The target is a bacterial Ig-like domain-containing protein from Chloroflexota: MTFNLALDFEGIGDESVVRSDTVLLRGRTAPDAIVSVNGVIIPVQADGTFELTLALDPGPNLIEIVASDLDGNSVSSSLAIISIPEDSP

The starting design is a 94-residue helical minibinder: PSEMIEEMLEKVIEKLEKVAEEFEDPQLITINQEMKQLKDADPEEFEKIIRVFIKRIEKSMEKYDYDPELVEVRDELVEVQEEFEEEEEEEEEN

Computed backbone of the complex, before any changes:
């Protein structure tokens, strides 16, 4: 393995539990990479950072993130984010 | 992108969808989903993204021993790329 396209996440990972119906997805990849979240391409900053606020259903949510570069390499991560929105009926 | 490019892309997207389902390849499925976003891309992003897609399809062709349908997808993407470049040159001449 002589080359790995970076795909790192800040503050959240697989099987994370959140107390909200939204989550902020933040991460970093190579500066020239293309990132998609559940098949939707999102903006990537010049320093390789990206972010997206996602709406969550209660319970498990599957989020697929893919980064790809100009040489055709790709890396993917699947995150299961569990939403337990706080309710106070 | 022009209406012609969007029509060419729709044909490629449909073909790739069938191939991705046949092979059950997650990478091809992802490329297909991302390709649907290409029609909304800025011209600079369009060129970058289609170049990436072509390279990823070429790697899939090697994986599947140059399956004829994958080769056709790659060739059709190159036609989209060439049409986009041709339209860019016409705009510069005005």
């Amino acid at each position: 393995m002589t080359f790995n396209l970076a795909l790192d996440f800040e503050g959240i990972g697989d099987e994370s539990v959140v107390r909200s119906d939204t989550v902020l997805l933040r991460g970093r990849t190579a500066p020239d990479a293309i990132v998609s979240v559940n098949g939707v391409i999102i903006p990537v900053q010049a320093d390789g950072t990206f972010e997206l606020t996602l709406a969550l259903d209660p319970g498990p949510n599957l989020i697929e993130i893919v980064a790809s570069d100009l040489d055709g390499n790709s890396v993917s991560s699947s995150l299961a984010i569990i939403s337990i929105p706080e309710d106070s009926p | 992108p022009s209406e012609m490019i969007e029509e060419m892309l729709e044909k490629v997207i449909e073909k790739l969808e069938k191939v991705a389902e046949e092979f059950e390849d997650p990478q091809l499925i992802t490329i297909n989903q991302e390709m649907k976003q290409l029609k909304d891309a800025d011209p600079e992003e369009f060129e970058k993204i289609i170049r990436v897609f072509i390279k990823r399809i070429e790697k899939s062709m090697e994986k599947y021993d140059y399956d004829p349908e994958l080769v056709e997808v790659r060739d059709e993407l190159v036609e989209v790329q060439e049409e986009f470049e041709e339209e860019e040159e016409e705009e510069e001449e005005n």

The binder's second and third helices lie against target strands bearing Ile34, Ser36, Val66, Ser68 and Ser74, flanked by loop residues including Asp32, Gly39, Ile41, Leu70 and Asp71. All structures and binding effects here are computed and would need experimental confirmation. Each candidate mutates the working design, the best binder so far.

## Candidate 1

Gln27→Glu changes a second-helix residue that only grazes target Ser74. The binder is predicted to outperform the starting design. Glu27 hydrogen-bonds to that serine, probably because a carboxylate is a good acceptor for its hydroxyl. This becomes the working design.

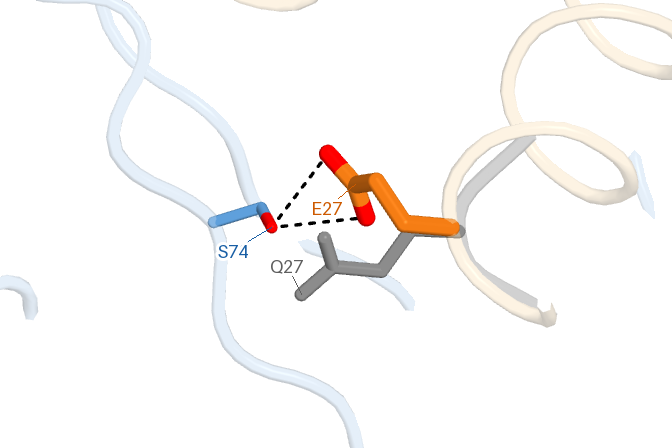
Gln27→Glu beside target Ser74, with the old side chain gray, the new one orange and target residues blue. Only one of the repeated predictions is pictured each time, with dashes for its possible hydrogen bonds; a bond that most other predictions lack is treated as absent in the text.

## Candidate 2

Ile49→Ser alters a third-helix residue resting against target Ile34 and Ile41. Carrying it, the modelled complex appears far less stable than the working design. No reliable pose emerges. Small, polar serine presumably cannot cover these hydrophobic side chains, and Ile49 stays.

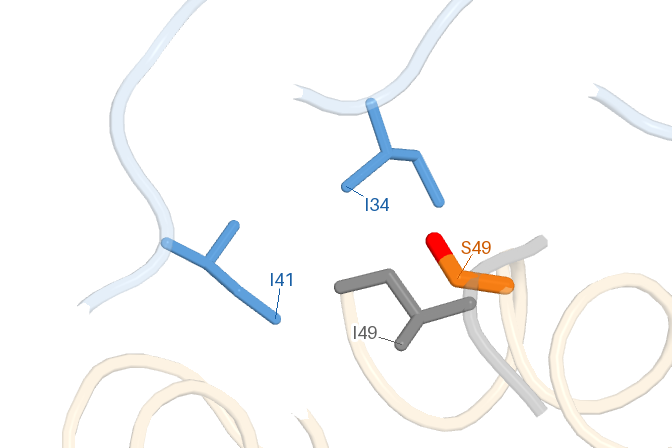
Ile49→Ser overlaid on the earlier pose, with target Ile34 and Ile41.

## Candidate 3

Thr30→Tyr replaces a contact with target Val66, while Glu34→Asn replaces a residue that hydrogen-bonds to target Ser36 and touches target Ile41. Relative to the working design, the pair makes the predicted interaction much weaker. Tyr30 takes over the serine bond, Asn34 lies against target Gly39 and Ile41, and binder Glu27 loses its hydrogen bond. The bulky ring may displace the helix, but either mutation could be responsible, and both are dropped.

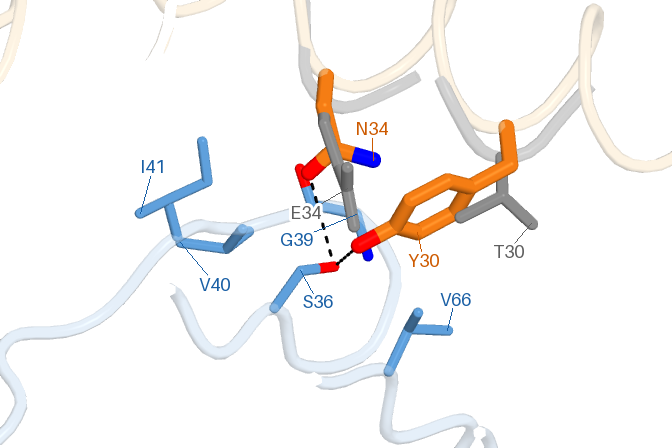
Thr30→Tyr and Glu34→Asn near target Ser36, Gly39, Ile41 and Val66.

## Candidate 4

Arg51→Gln changes a third-helix neighbor of target Leu70. In this variant, predicted binding is about as strong as in the working design. Glutamine keeps the contact, suggesting that the positive charge matters little. The mutation is not adopted.

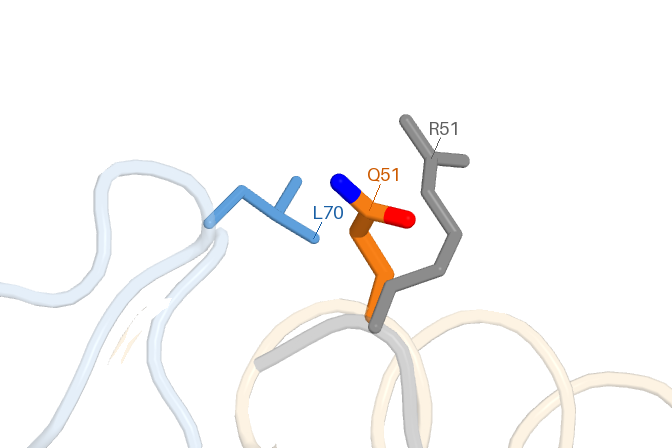
Arg51→Gln beside target Leu70.

## Candidate 5

Gln33→Phe alters a residue brushing target Gly39, and Arg56→Leu replaces one that hydrogen-bonds to target Ser68 and touches target Gly72. The binder is predicted to fall far short of the working design. It docks differently, with Leu56 against target Ser16, Ala80 and Ile82, and Phe33 without a lasting contact. Losing the arginine's hydrogen bond may unseat it, although the mutations are not tested separately. Neither is kept.

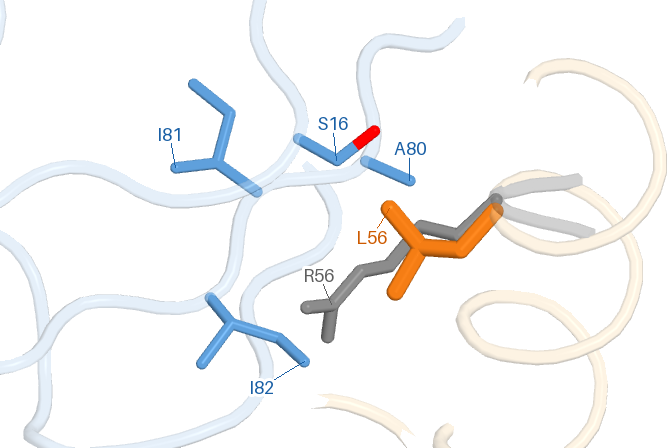
Arg56→Leu with target Ser16, Ala80 and Ile82, the old binder overlaid on the new pose.

## Candidate 6

Gln33→Met revisits the light contact with target Gly39. With this mutation, the modelled complex appears about as stable as the working design. Methionine settles against the glycine, which has no side chain to bury and so probably offers little gain. Gln33 stays.

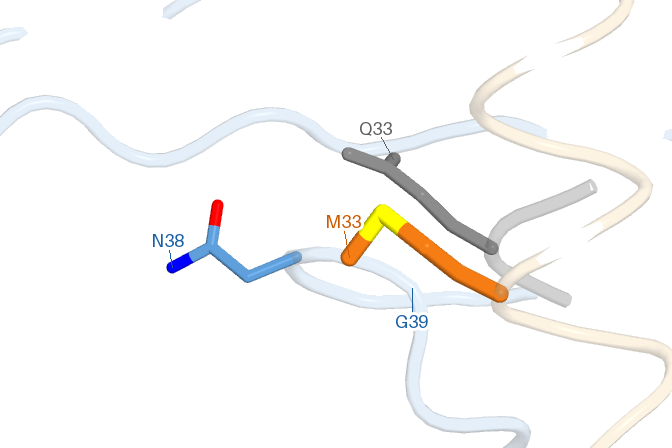
Gln33→Met near target Asn38 and Gly39.

## Candidate 7

Glu27→Asn and Glu34→Asp shorten the residues that hydrogen-bond to target Ser74 and Ser36, respectively. Relative to the working design, they make the predicted interaction far weaker. The binder has no dependable placement. Shorter side chains may not reach the hydroxyls, though their separate effects are unknown. Both glutamates remain.

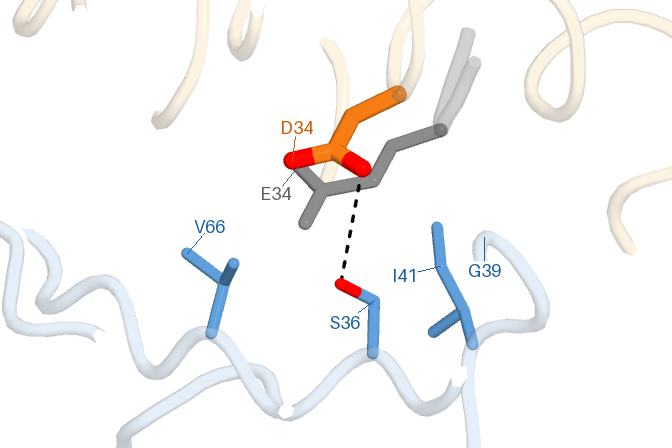
Glu34→Asp near target Ser36, Gly39, Ile41 and Val66.

## Candidate 8

Glu34→Trp, Ile49→Leu and Lys55→Glu change the partners of target Ser36, the Ile34 and Ile41 pair, and Asp71, respectively. In this variant, binding is expected to be much weaker than in the working design. No convincing pose is found. Tryptophan could crowd the interface, leucine could fit differently, and glutamate could repel the aspartate. All are discarded, with the cause unresolved.

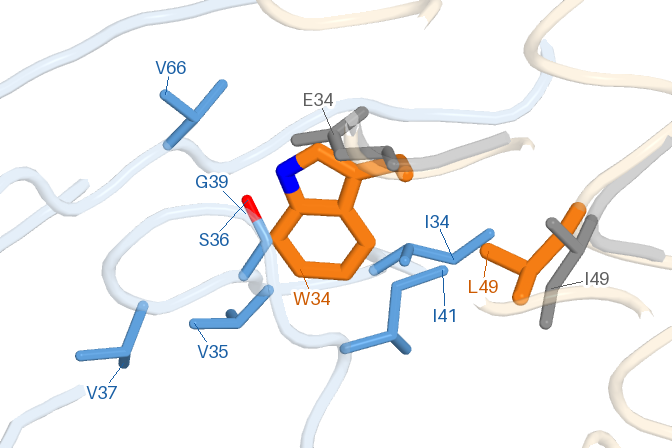
Glu34→Trp and Ile49→Leu overlaid on the earlier pose, near target Ile34, Ser36 and Ile41.

## Candidate 9

Arg51→Gln, beside target Leu70, returns with Val52→Ile, at a position touching target Ile34, Ser68, Asp69 and Leu70. The binder is predicted to outperform the working design. Both positions keep their partners, while binder Lys48 loses touch with target Ile34. Since Gln51 alone makes little difference, the gain probably comes from isoleucine's extra carbon filling the space better. Both mutations are carried forward.

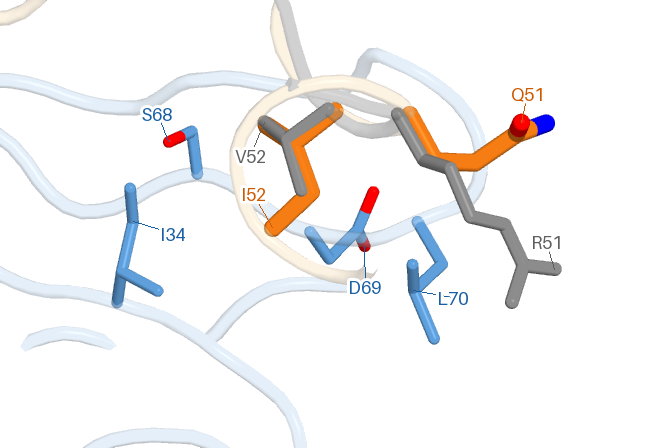
Val52→Ile and Arg51→Gln with target Ile34, Ser68, Asp69 and Leu70.

## Candidate 10

Glu34→Ala removes the group bonding to target Ser36, and Ile52→Asn changes the residue between target Ile34 and Leu70. Carrying both, the modelled complex appears far less stable than the working design. Its pose is uncertain. Losing either the hydrogen bond or the hydrophobic packing could explain this, and neither mutation is kept.

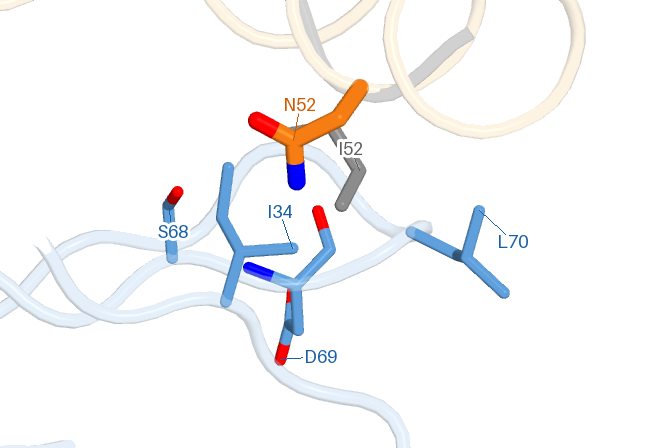
Ile52→Asn overlaid on the earlier pose, with target Ile34, Ser68, Asp69 and Leu70.

## Candidate 11

Thr30→Val changes the partner of target Val66, while Phe53→Gln and Glu93→Gly alter residues without persistent target contacts. Relative to the working design, they make the predicted interaction stronger. Val30 still meets that valine, Gln53 grazes target Ile34, and Gly93 remains uninvolved. Binder Gln37 gains hydrogen bonds to the backbone of target Gly39 and Ile41 and packs against target Val40. Exchanging a hydroxyl for a methyl plausibly suits the nonpolar neighbor, but no single mutation can be credited. All three join the working design.

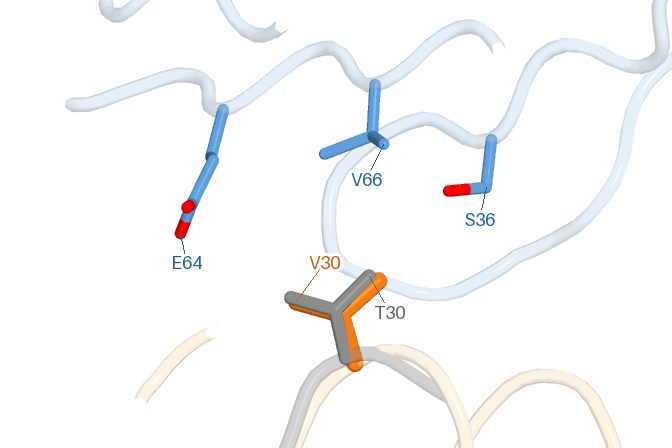
Thr30→Val near target Ser36, Glu64 and Val66.

## Candidate 12

Gln33→Met and Lys55→Arg alter contacts with target Gly39 and Asp71, while Asp65→Asn changes a loop residue with no regular target partner. In this variant, predicted binding roughly matches the working design. These positions keep the same contacts, though binder Lys48 no longer packs against target Asp32. Arginine preserves the positive charge beside the aspartate, which may explain its tolerance. None is adopted.

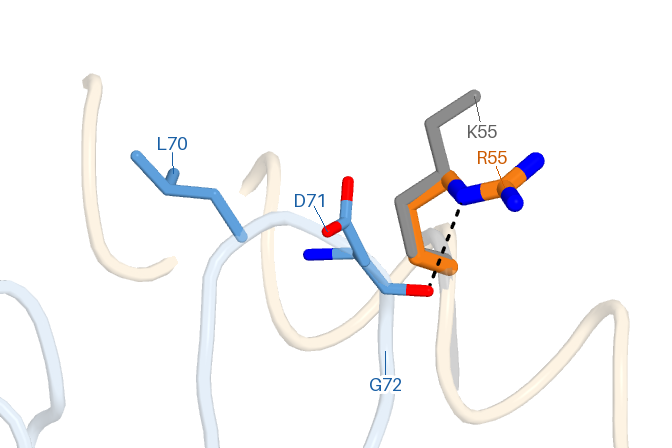
Lys55→Arg near target Leu70, Asp71 and Gly72.

## Candidate 13

Ile52→Arg replaces the residue nestled among target Ile34, Ser68, Asp69 and Leu70. The binder is predicted to perform far below the working design. Arg52 hydrogen-bonds to the backbone of target Asp32, while binder Lys48 loses that same bond and its packing there. The long, charged side chain seems to displace its neighbor and suit the hydrophobic surface poorly. Ile52 stays.

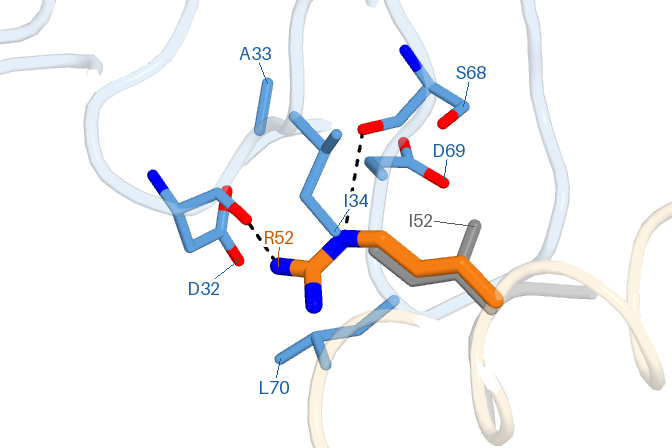
Ile52→Arg with target Asp32, Ile34, Asp69 and Leu70.

## Candidate 14

Glu34→Asp, Lys48→Met and Ile52→Pro change residues engaging target Ser36, the Asp32 backbone, and the Ile34 and Leu70 surface, respectively. Carrying them, the modelled complex appears much less stable than the working design. No trustworthy pose results. Aspartate has less reach, methionine lacks lysine's hydrogen-bond donor, and proline disrupts helices, so any could contribute. All are dropped.

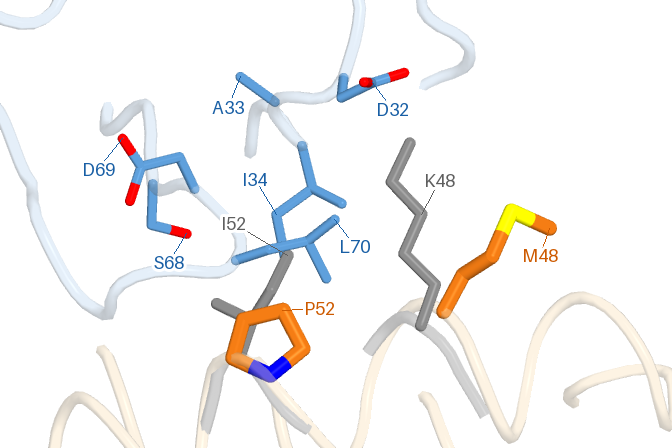
Lys48→Met and Ile52→Pro overlaid on the earlier pose, near target Asp32, Ile34 and Leu70.

## Candidate 15

Glu24→Arg changes a loop residue with no lasting target contact, and Lys55→Arg revisits the partner of target Asp71. Relative to the working design, the predicted interaction is neither clearly stronger nor weaker. Arg24 finds no partner, Arg55 keeps the aspartate contact, and binder Lys48 again loses its packing against target Asp32. Either basic residue seems adequate at position 55. The working design is unchanged.

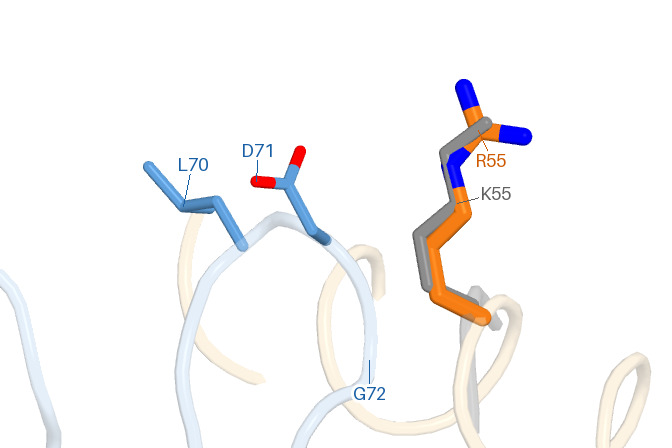
Lys55→Arg beside target Leu70, Asp71 and Gly72.

## Candidate 16

Pro26→His alters a second-helix residue without a steady target partner, and Gln33→Met changes the contact with target Gly39. In this variant, binding is expected to be about as strong as in the working design. His26 hydrogen-bonds to target Glu64, and Met33 rests against the glycine. The added bond brings no evident benefit, which the contacts alone do not explain. Neither mutation is kept.

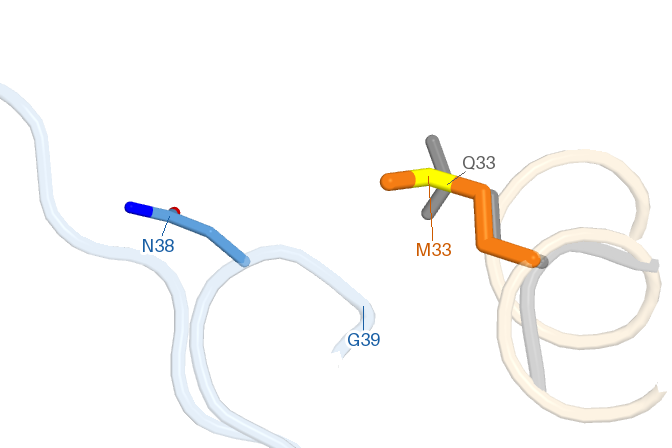
Gln33→Met beside target Asn38 and Gly39.

## The final design

The best design is candidate 11, carrying Gln27→Glu, Thr30→Val, Arg51→Gln, Val52→Ile, Phe53→Gln and Glu93→Gly. It has a confidently modelled interface and is predicted to bind far better than the start.

Its sequence is: PSEMIEEMLEKVIEKLEKVAEEFEDPELIVINQEMKQLKDADPEEFEKIIQIQIKRIEKSMEKYDYDPELVEVRDELVEVQEEFEEEEEEEEGN

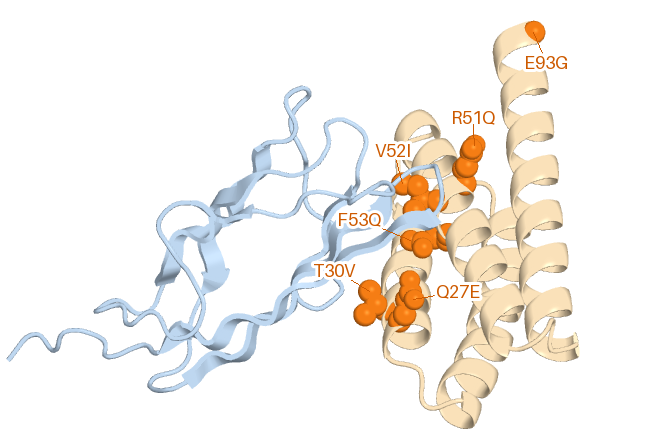
The final complex, with the target pale blue, the binder pale orange and side chains that differ from the start as orange spheres.

The predictions favor a branched hydrophobic center, with binder Ile49 against target Ile34 and Ile41, and binder Ile52 between target Ile34 and Leu70. Binder Val30 adds a nonpolar contact with target Val66, although its own contribution is not isolated.

Around this center, they favor polar side chains long enough to form hydrogen bonds. Binder Glu27 and Glu34 reach target Ser74 and Ser36, binder Gln37 and Lys48 engage the target backbone, and binder Arg56 and Lys59 meet target Ser68 and Asn73. Binder position 55 accepts lysine or arginine beside target Asp71, while position 33 tolerates methionine and position 51 either arginine or glutamine.

The clearest changes to avoid are serine at binder position 49 and arginine at 52, each sharply lowering predicted binding on its own. Replacing binder Glu34 or Arg56 also looks risky, though that evidence comes only from combined mutations.